The target was the MalK-like OB fold domain-containing protein of Parathalassolituus penaei.

Target sequence: MNFIPCRLVGKGTEIMAEVQDAFGRVQYLPVPNPRALASMSGKDVILGLRPEKITEPLQHKEQEPLISHLQLKVLVTEPTGADTMLVSELNGEQVDCRVGPRFGVKPGEITDLMLDMSLAVFFDPQTGARLDRA

Starting nanobody, numbered sequentially along the chain: QVQLVETGGGLVQPGGSLRLSCAASGFTLSDYGMGWARQVPGKGLEWVSYIDTDGDSDYQDSVKGRFTISRDNAKSTVYLQMNSLKPEDTAVYYCATIAGLFSRRREEGSWGQGTQVTVSS

In silico complex, binder last:
């Protein structure tokens, strides 16, 4: 599980998670249960996202709901045989990503990574209480 | 004063089981999400599991199906039941609030002092 500090913001009629990409550009991630978070615009939260939900762009998943793309800097690559683990940075936090074994990226490169937010979870940064349930 | 005290570690053979306990004092446990992390020799600190205030839990892939986190708020205690233990589970196990688990960048939660688990073939 990656634990990523971020801010919830209102974008139009929906709550979204605000992050910065490798270029410092503000990007907005969809959340899986926006109604549960609707009163929390402007709040700092912790995004929980599993490494297998941050991948190289996968064409067969592009039409799935809650898919986002971010340009992120690769810090470390670790081949494991069946896949490659990347360490990248998002919002000042190191994040683990899982990519295919032939995804040809080197440390120091900025690459397009696909985030599947469908199972993302949100926590209170002080208590660790789940926010996106109630 | 806030304290977390881990117990239940020890030496066990591969395939064995242990139950870790985390006794909490100085705060109302039911108000906090809790979790376990471990310090594996030669590898940094890694997250193992969490349990939120409603009792929902999640696990690192390498322990899923073998480990079970639970909480007893009336006893101010969190448990980690570890089954089918492997040599790679050898580590010092720490109890923490979920806020403490965010410590990869910030150290704002409370941690216990840890309990050693050794799985020797």
């Amino acid at each position: 599980m990656n634990f990523i500090p971020c801010r919830l913001v209102g974008k139009g009629t929906e709550i979204m998670a605000e992050v910065q990409d490798a270029f410092g550009r503000v990007q907005y991630l969809p959340v899986p249960n926006p109604r549960a978070l609707a009163s929390m615009s402007g709040k700092d939260v912790i995004l929980g996202l599993r490494p297998e939900k941050i991948t190289e762009p996968l064409q067969h998943k592009e039409q799935e709901p809650l898919i986002s793309h971010l340009q992120l800097k690769v810090l470390v690559t670790e081949p494991t045989g069946a896949d490659t683990m990347l360490v990248s940075e998002l919002n000042g936090e190191q994040v683990d990503c899982r990519v295919g074994p032939r995804f040809g990226v080197k440390p120091g490169e900025i690459t397009d990574l696909m985030l599947d937010m469908s199972l993302a979870v949100f926590f209170d940064p002080q208590t660790g209480a789940r926010l996106d349930r109630a | 004063q806030v304290q977390l005290v881990e117990t239940g570690g020890g030496l066990v053979q591969p395939g064995g089981s242990l139950r870790l306990s985390c006794a909490a004092s100085g705060f109302t446990l039911s108000d906090y999400g809790m979790g376990w992390a471990r310090q594996v020799p030669g590898k940094g600190l890694e997250w193992v599991s969490y349990i939120d205030t409603d009792g929902d839990s999640d696990y690192q892939d390498s322990v899923k199906g073998r480990f079970t986190i639970s909480r007893d708020n009336a006893k101010s205690t969190v448990y980690l039941q570890m089954n089918s233990l492997k040599p790679e589970d050898t580590a010092v196990y720490y109890c923490a609030t979920i806020a403490g688990l965010f410590s990869r960048r910030r150290e704002e939660g409370s941690w216990g002092q840890g309990t050693q688990v050794t799985v020797s073939s």

All structures and outcomes here were predicted by computation, and none was checked by experiment.

## Design 1: D58N

The substitution D58N, in CDR2, ranked lower than the starting nanobody. Asp58 had formed a salt bridge with target Arg50, whereas the Asn58 variant could not be placed reliably on the target. Asparagine has nearly the shape of aspartate but no charge, so the charge pairing probably mattered.

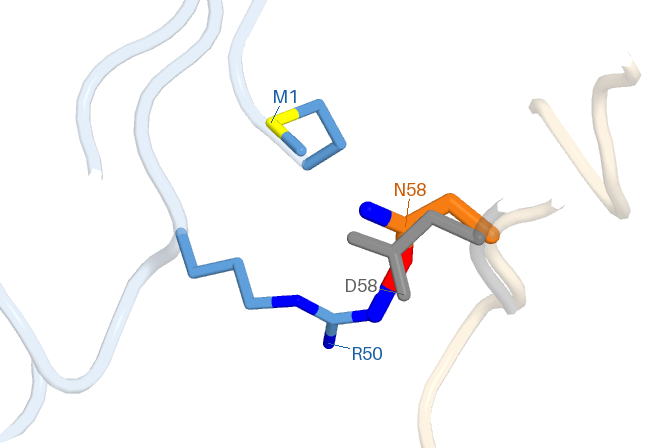
D58N near target Met1 and Arg50, with the old side chain gray, the new one orange and target residues blue. Here and below, any dashes link polar atoms that lie close in one sampled model; the description keeps to bonds found in a majority of the models.

## Design 2: D31L and R105P

Combining D31L in CDR1 with R105P in CDR3 left predicted affinity about the same. Leu31, like Asp31, only grazed target Thr127. Arg105 had lain against target Glu93 in a salt bridge, and proline made no lasting contact, which suggested that this bridge was dispensable. The starting nanobody remained the working design.

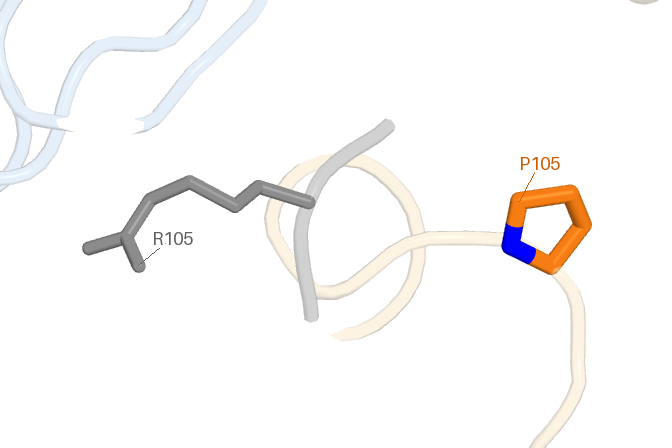
R105P, with the old binder laid onto the new pose and no target residue close enough to be drawn.

## Design 3: D52Y

With D52Y in CDR2, the nanobody was predicted to bind more weakly. Asp52 had rested against target Arg130 and formed a salt bridge with Arg133; with tyrosine, the binding pose became uncertain. A small acid suits a site beside two arginines, and a bulky neutral ring probably served it poorly.

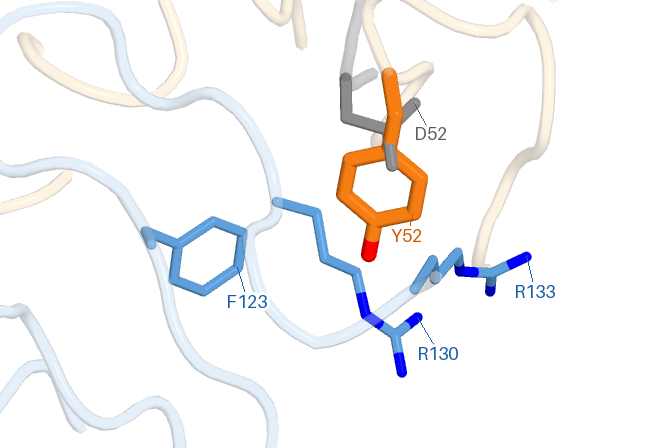
D52Y with target Phe123, Arg130 and Arg133.

## Design 4: D52W and E108T

D52W, paired with E108T in CDR3, came out behind in the prediction. No dependable pose emerged. Binder Glu108 had made no stable contact, so suspicion fell on the loss of Asp52 and its bridge to target Arg133, although the two effects were not separated.

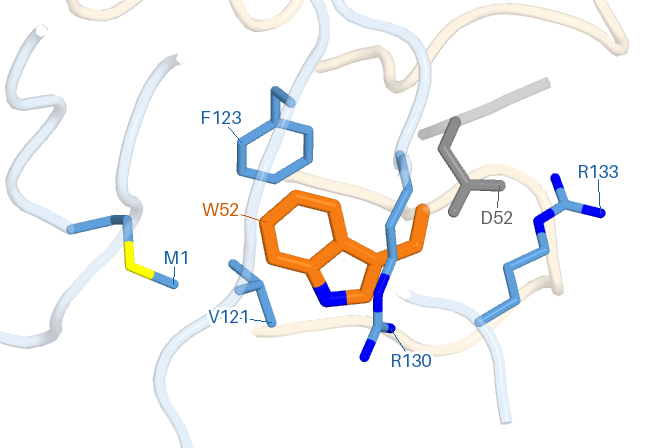
D52W among target residues including Phe123, Arg130 and Arg133.

## Design 5: Y50W and R104N

Predicted affinity rose with Y50W in CDR2 and R104N in CDR3. Trp50 lay against target Phe123, as Tyr50 had. Arg104 had brushed target Glu93 and Gln94, while Asn104 brushed only Glu93. The broader indole ring may have covered Phe123 better, but this comparison alone could not assign the credit. Both substitutions entered the working design.

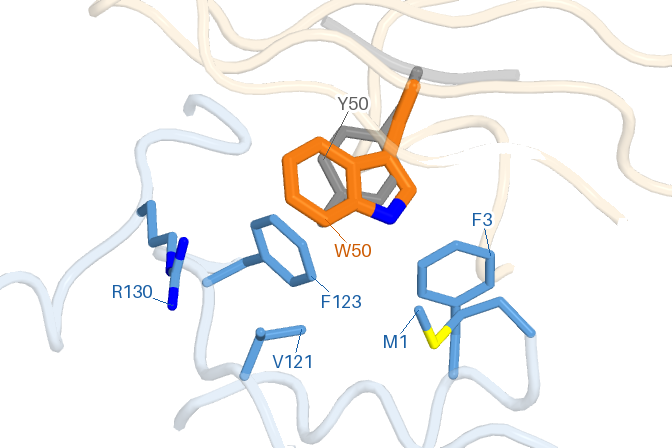
Y50W with target Phe123 and nearby Met1, Phe3, Val121 and Arg130.

## Design 6: D31N and D58S

A design carrying D31N and D58S ranked lower than the working design. Residue 31 still only skimmed target Thr127. Ser58 made a hydrogen bond to target Arg50 in place of the salt bridge, and binder Trp47 lost its contact with target Phe3. As with asparagine at position 58, a neutral polar group seemed a poor replacement for the acid.

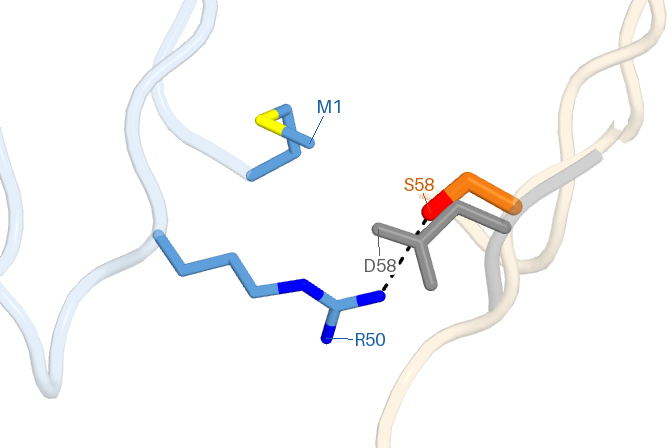
D58S beside target Met1 and Arg50.

## Design 7: I98G

The CDR3 substitution I98G was predicted to bind more tightly and was carried forward. Ile98 had pressed against target Phe123 and Gly128, whereas glycine only just reached Gly128. Elsewhere, binder Leu101 loosened its contact with target Phe3, but Asp52 gained a hydrogen bond to the backbone of target Arg130. Removing the side chain may have let the nanobody settle into a better position.

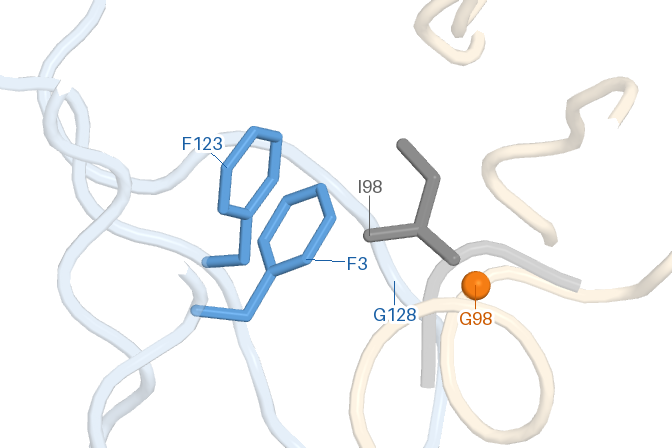
I98G with target Phe3, Phe123 and Gly128.

## Design 8: Y32F and G33L

Predicted affinity fell sharply when CDR1 received Y32F and G33L. Tyr32 had leaned on target Thr127, and Gly33 had made a backbone-to-backbone hydrogen bond with the same residue. The variant had no well-defined pose. Leucine may have crowded this close approach, though the missing tyrosine hydroxyl could also have contributed.

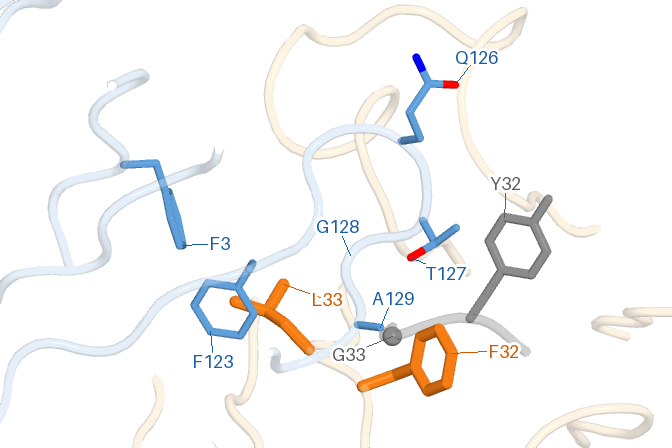
Y32F and G33L near target Phe123 and the stretch from Gln126 to Ala129.

## Design 9: W50Y

Restoring tyrosine with W50Y put the design behind in the prediction. Tyr50 kept the contact with target Phe123 and added a hydrogen bond to the backbone of Gly128, but binder Asp52 lost its bond to the backbone of target Arg130. This single substitution showed that tryptophan itself was preferred, perhaps because its larger ring seated CDR2 better.

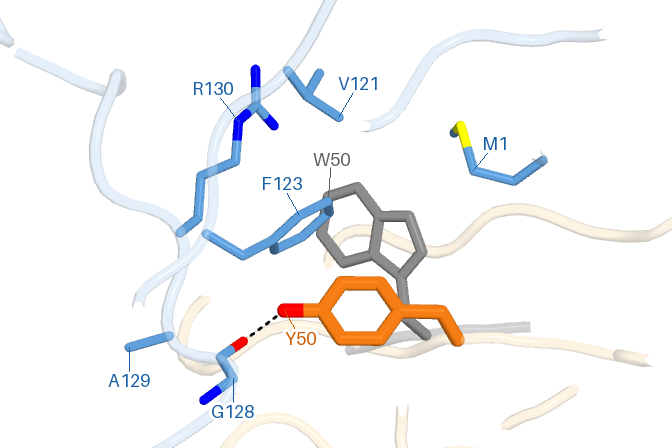
W50Y among target residues including Phe123, Gly128 and Arg130.

## Design 10: Y59F and A99L

Y59F in CDR2 together with A99L in CDR3 ranked lower. Phe59 preserved the hydrogen bond from the binder's backbone to target Arg50. Ala99 had lightly touched target Pro125 and Gln126, while Leu99 sat against Pro125 and formed a backbone-to-backbone hydrogen bond with it. These apparently favorable contacts did not explain the outcome.

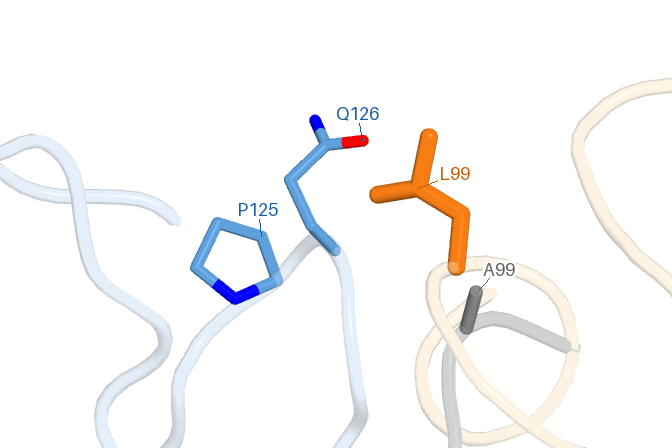
A99L beside target Pro125 and Gln126.

## Design 11: D52F and F102I

The nanobody with D52F and the CDR3 substitution F102I was predicted to bind far more weakly. Its position on the target was uncertain. Asp52 had engaged target Arg130 and Arg133, and Phe102 had nestled among target Phe3, Ile46, Phe123, Pro125 and Gly128. The smaller, branched isoleucine might have filled that largely nonpolar patch poorly, but an aromatic at position 52 had already proved costly by itself.

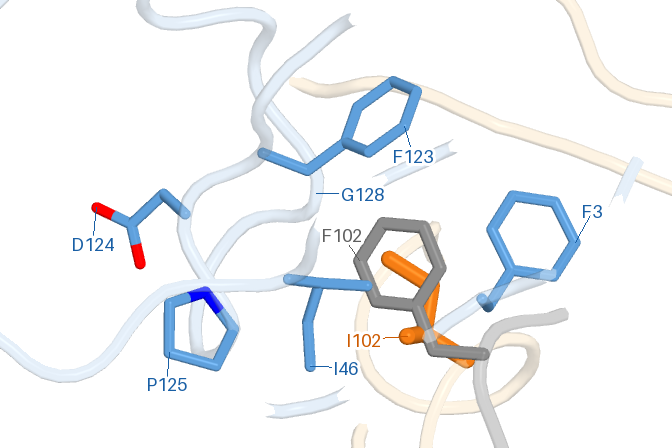
F102I among target residues including Phe3, Ile46, Phe123 and Pro125.

## Design 12: G98T and A99I

The neighboring substitutions G98T and A99I came out far behind in the prediction. Gly98 had made only slight contact with target Gly128, and Ala99 with Pro125 and Gln126; the variant yielded no trustworthy pose. Two adjacent beta-branched residues may have restricted CDR3 or crowded the target loop.

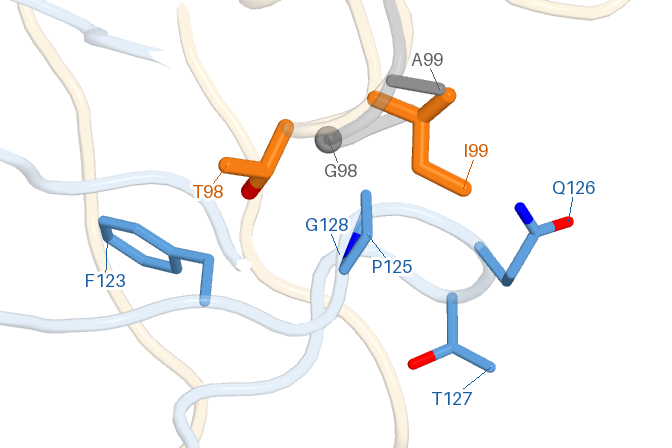
G98T and A99I with target Phe123 and the stretch from Pro125 to Gly128.

## Design 13: G98H

G98H alone ranked far lower than the working design. Histidine made more contact than glycine, lying against target Phe123 and Gly128 and hydrogen bonding to the Gly128 backbone. However, the bond between binder Asp52 and the target Arg130 backbone, also absent with Ile98, disappeared. A side chain here seemed to gain local contacts at the expense of the overall fit.

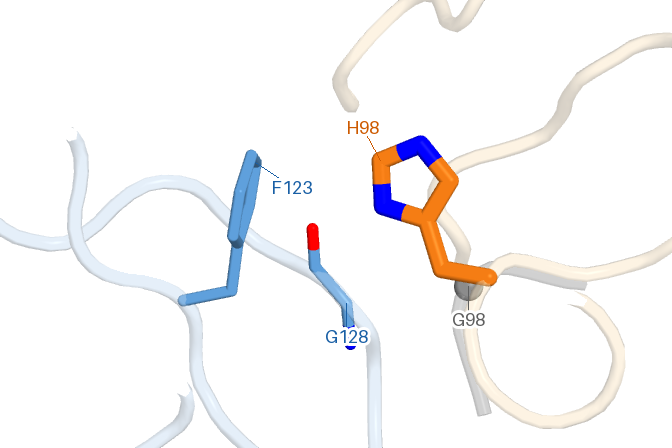
G98H beside target Phe123 and Gly128.

## Design 14: D56L and L101F

With D56L in CDR2 and L101F in CDR3, predicted affinity fell steeply. The pose could no longer be assigned with confidence. In the working design, Asp56 formed salt bridges with target Arg130 and Arg133, which leucine cannot do, while Leu101 only grazed target Phe3. The lost charge was a plausible cause, but the added bulk at position 101 could not be excluded.

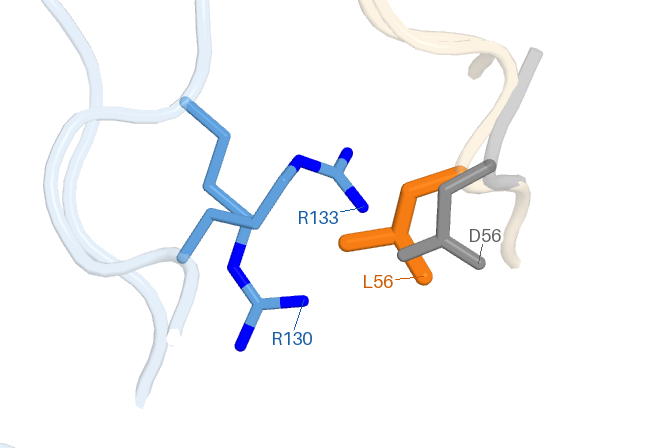
D56L with target Arg130 and Arg133, the variant laid onto the earlier design's pose.

## Design 15: G98R

Arginine, introduced by G98R, gave much weaker predicted binding. The light touch of Gly98 on target Gly128 gave way to an unresolved pose. Since isoleucine and histidine had also ranked below glycine, limited room was the simplest explanation, perhaps compounded by burying a charge.

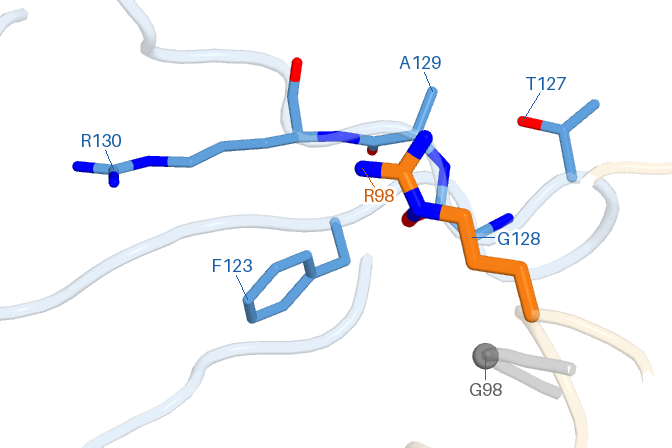
G98R with target Phe123 and the stretch from Thr127 to Arg130.

## Design 16: G33M

The CDR1 substitution G33M finished well behind in the prediction. Met33 retained the backbone hydrogen bond to target Thr127 and added contacts with Phe123 and Gly128. Meanwhile, binder Asp52 lost its hydrogen bond to target Arg130, and Asp56 lost its salt bridge to the same arginine. Methionine may have acted as a wedge that displaced CDR2, consistent with the earlier Leu33 variant.

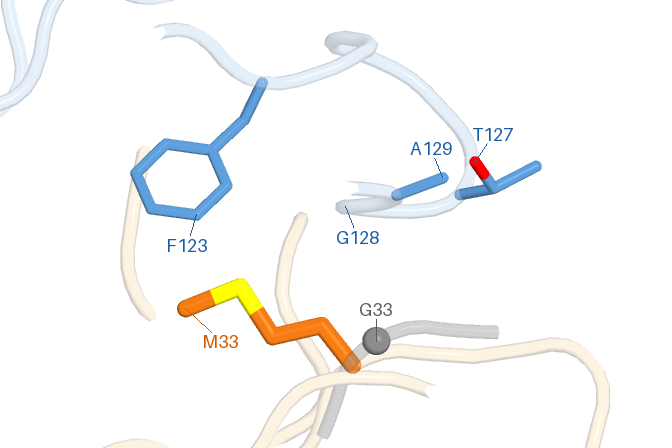
G33M with target Phe123, Thr127, Gly128 and Ala129.

## Design 17: W50Q and L101F

Pairing W50Q with L101F produced a design that ranked far lower. Trp50 had covered target Phe123 and Leu101 had skimmed target Phe3, but no reliable arrangement was found for the variant. Polar glutamine offers little of the flat surface that suits a phenyl ring. Still, both designs containing Phe101 had fared badly, so the cause remained ambiguous.

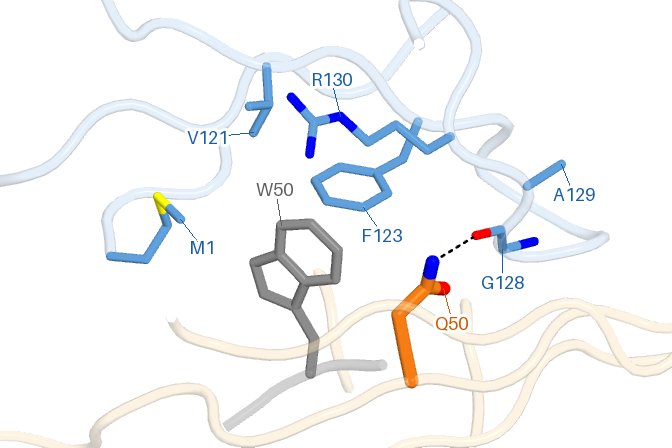
W50Q among target residues including Met1, Val121, Phe123 and Arg130.

## Design 18: T53I and N104R

T53I in CDR2, combined with the reversion N104R, came out ahead in the prediction. Thr53 had only brushed target Ala129, whereas Ile53 rested against it. Asn104 had no persistent contact in the working design, and Arg104 lightly touched target Glu93 and Gln94. Binder Asp54 lost its packing against target Arg133. A better nonpolar match to Ala129 and an attraction to Glu93 were both plausible, and neither was tested alone. Both substitutions were kept.

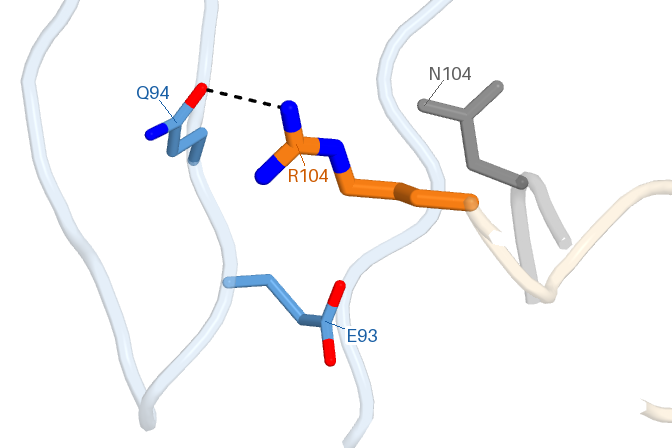
N104R beside target Glu93 and Gln94.

## The final design

Design 18 was the best overall and ranked far higher than the starting nanobody, with a confidently predicted interface. Because Arg104 had been restored, its net substitutions were Y50W, T53I and I98G.

Final sequence: QVQLVETGGGLVQPGGSLRLSCAASGFTLSDYGMGWARQVPGKGLEWVSWIDIDGDSDYQDSVKGRFTISRDNAKSTVYLQMNSLKPEDTAVYYCATGAGLFSRRREEGSWGQGTQVTVSS

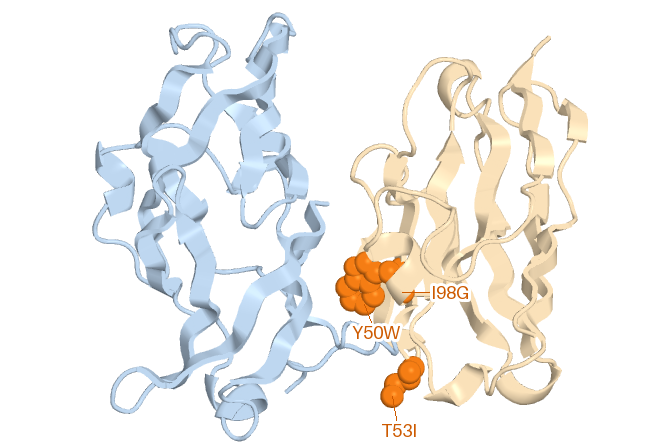
The final complex, with the target pale blue, the binder pale orange and side chains that differ from the start as orange spheres.

## What the predictions favored

The predictions favored large aromatic side chains around target Phe123. Tryptophan outranked tyrosine at binder position 50, and Phe102 occupied the patch that also included target Phe3, Ile46 and Pro125. Framework Trp47 lay against target Met1, Phe3 and Arg50. Nonpolar Ile53 appeared to suit target Ala129, although its contribution was not isolated.

Acids were favored opposite the target's arginines: binder Asp52 at Arg130 and Arg133, Asp56 at Arg130, and Asp58 at Arg50, which was also held by binder Asp61 and the backbone of Tyr59. Every design that replaced Asp52, Asp56 or Asp58 ranked lower, whereas the salt bridge from binder Arg105 to target Glu93 appeared expendable.

Against target Thr127 and Gly128, the predictions favored glycine at binder positions 33 and 98, with Tyr32 alongside. The main things to avoid were bulk at those two glycines and loss of the CDR2 charges. Extra local contacts did not help when they came at the cost of the hydrogen bond from binder Asp52 to the target Arg130 backbone.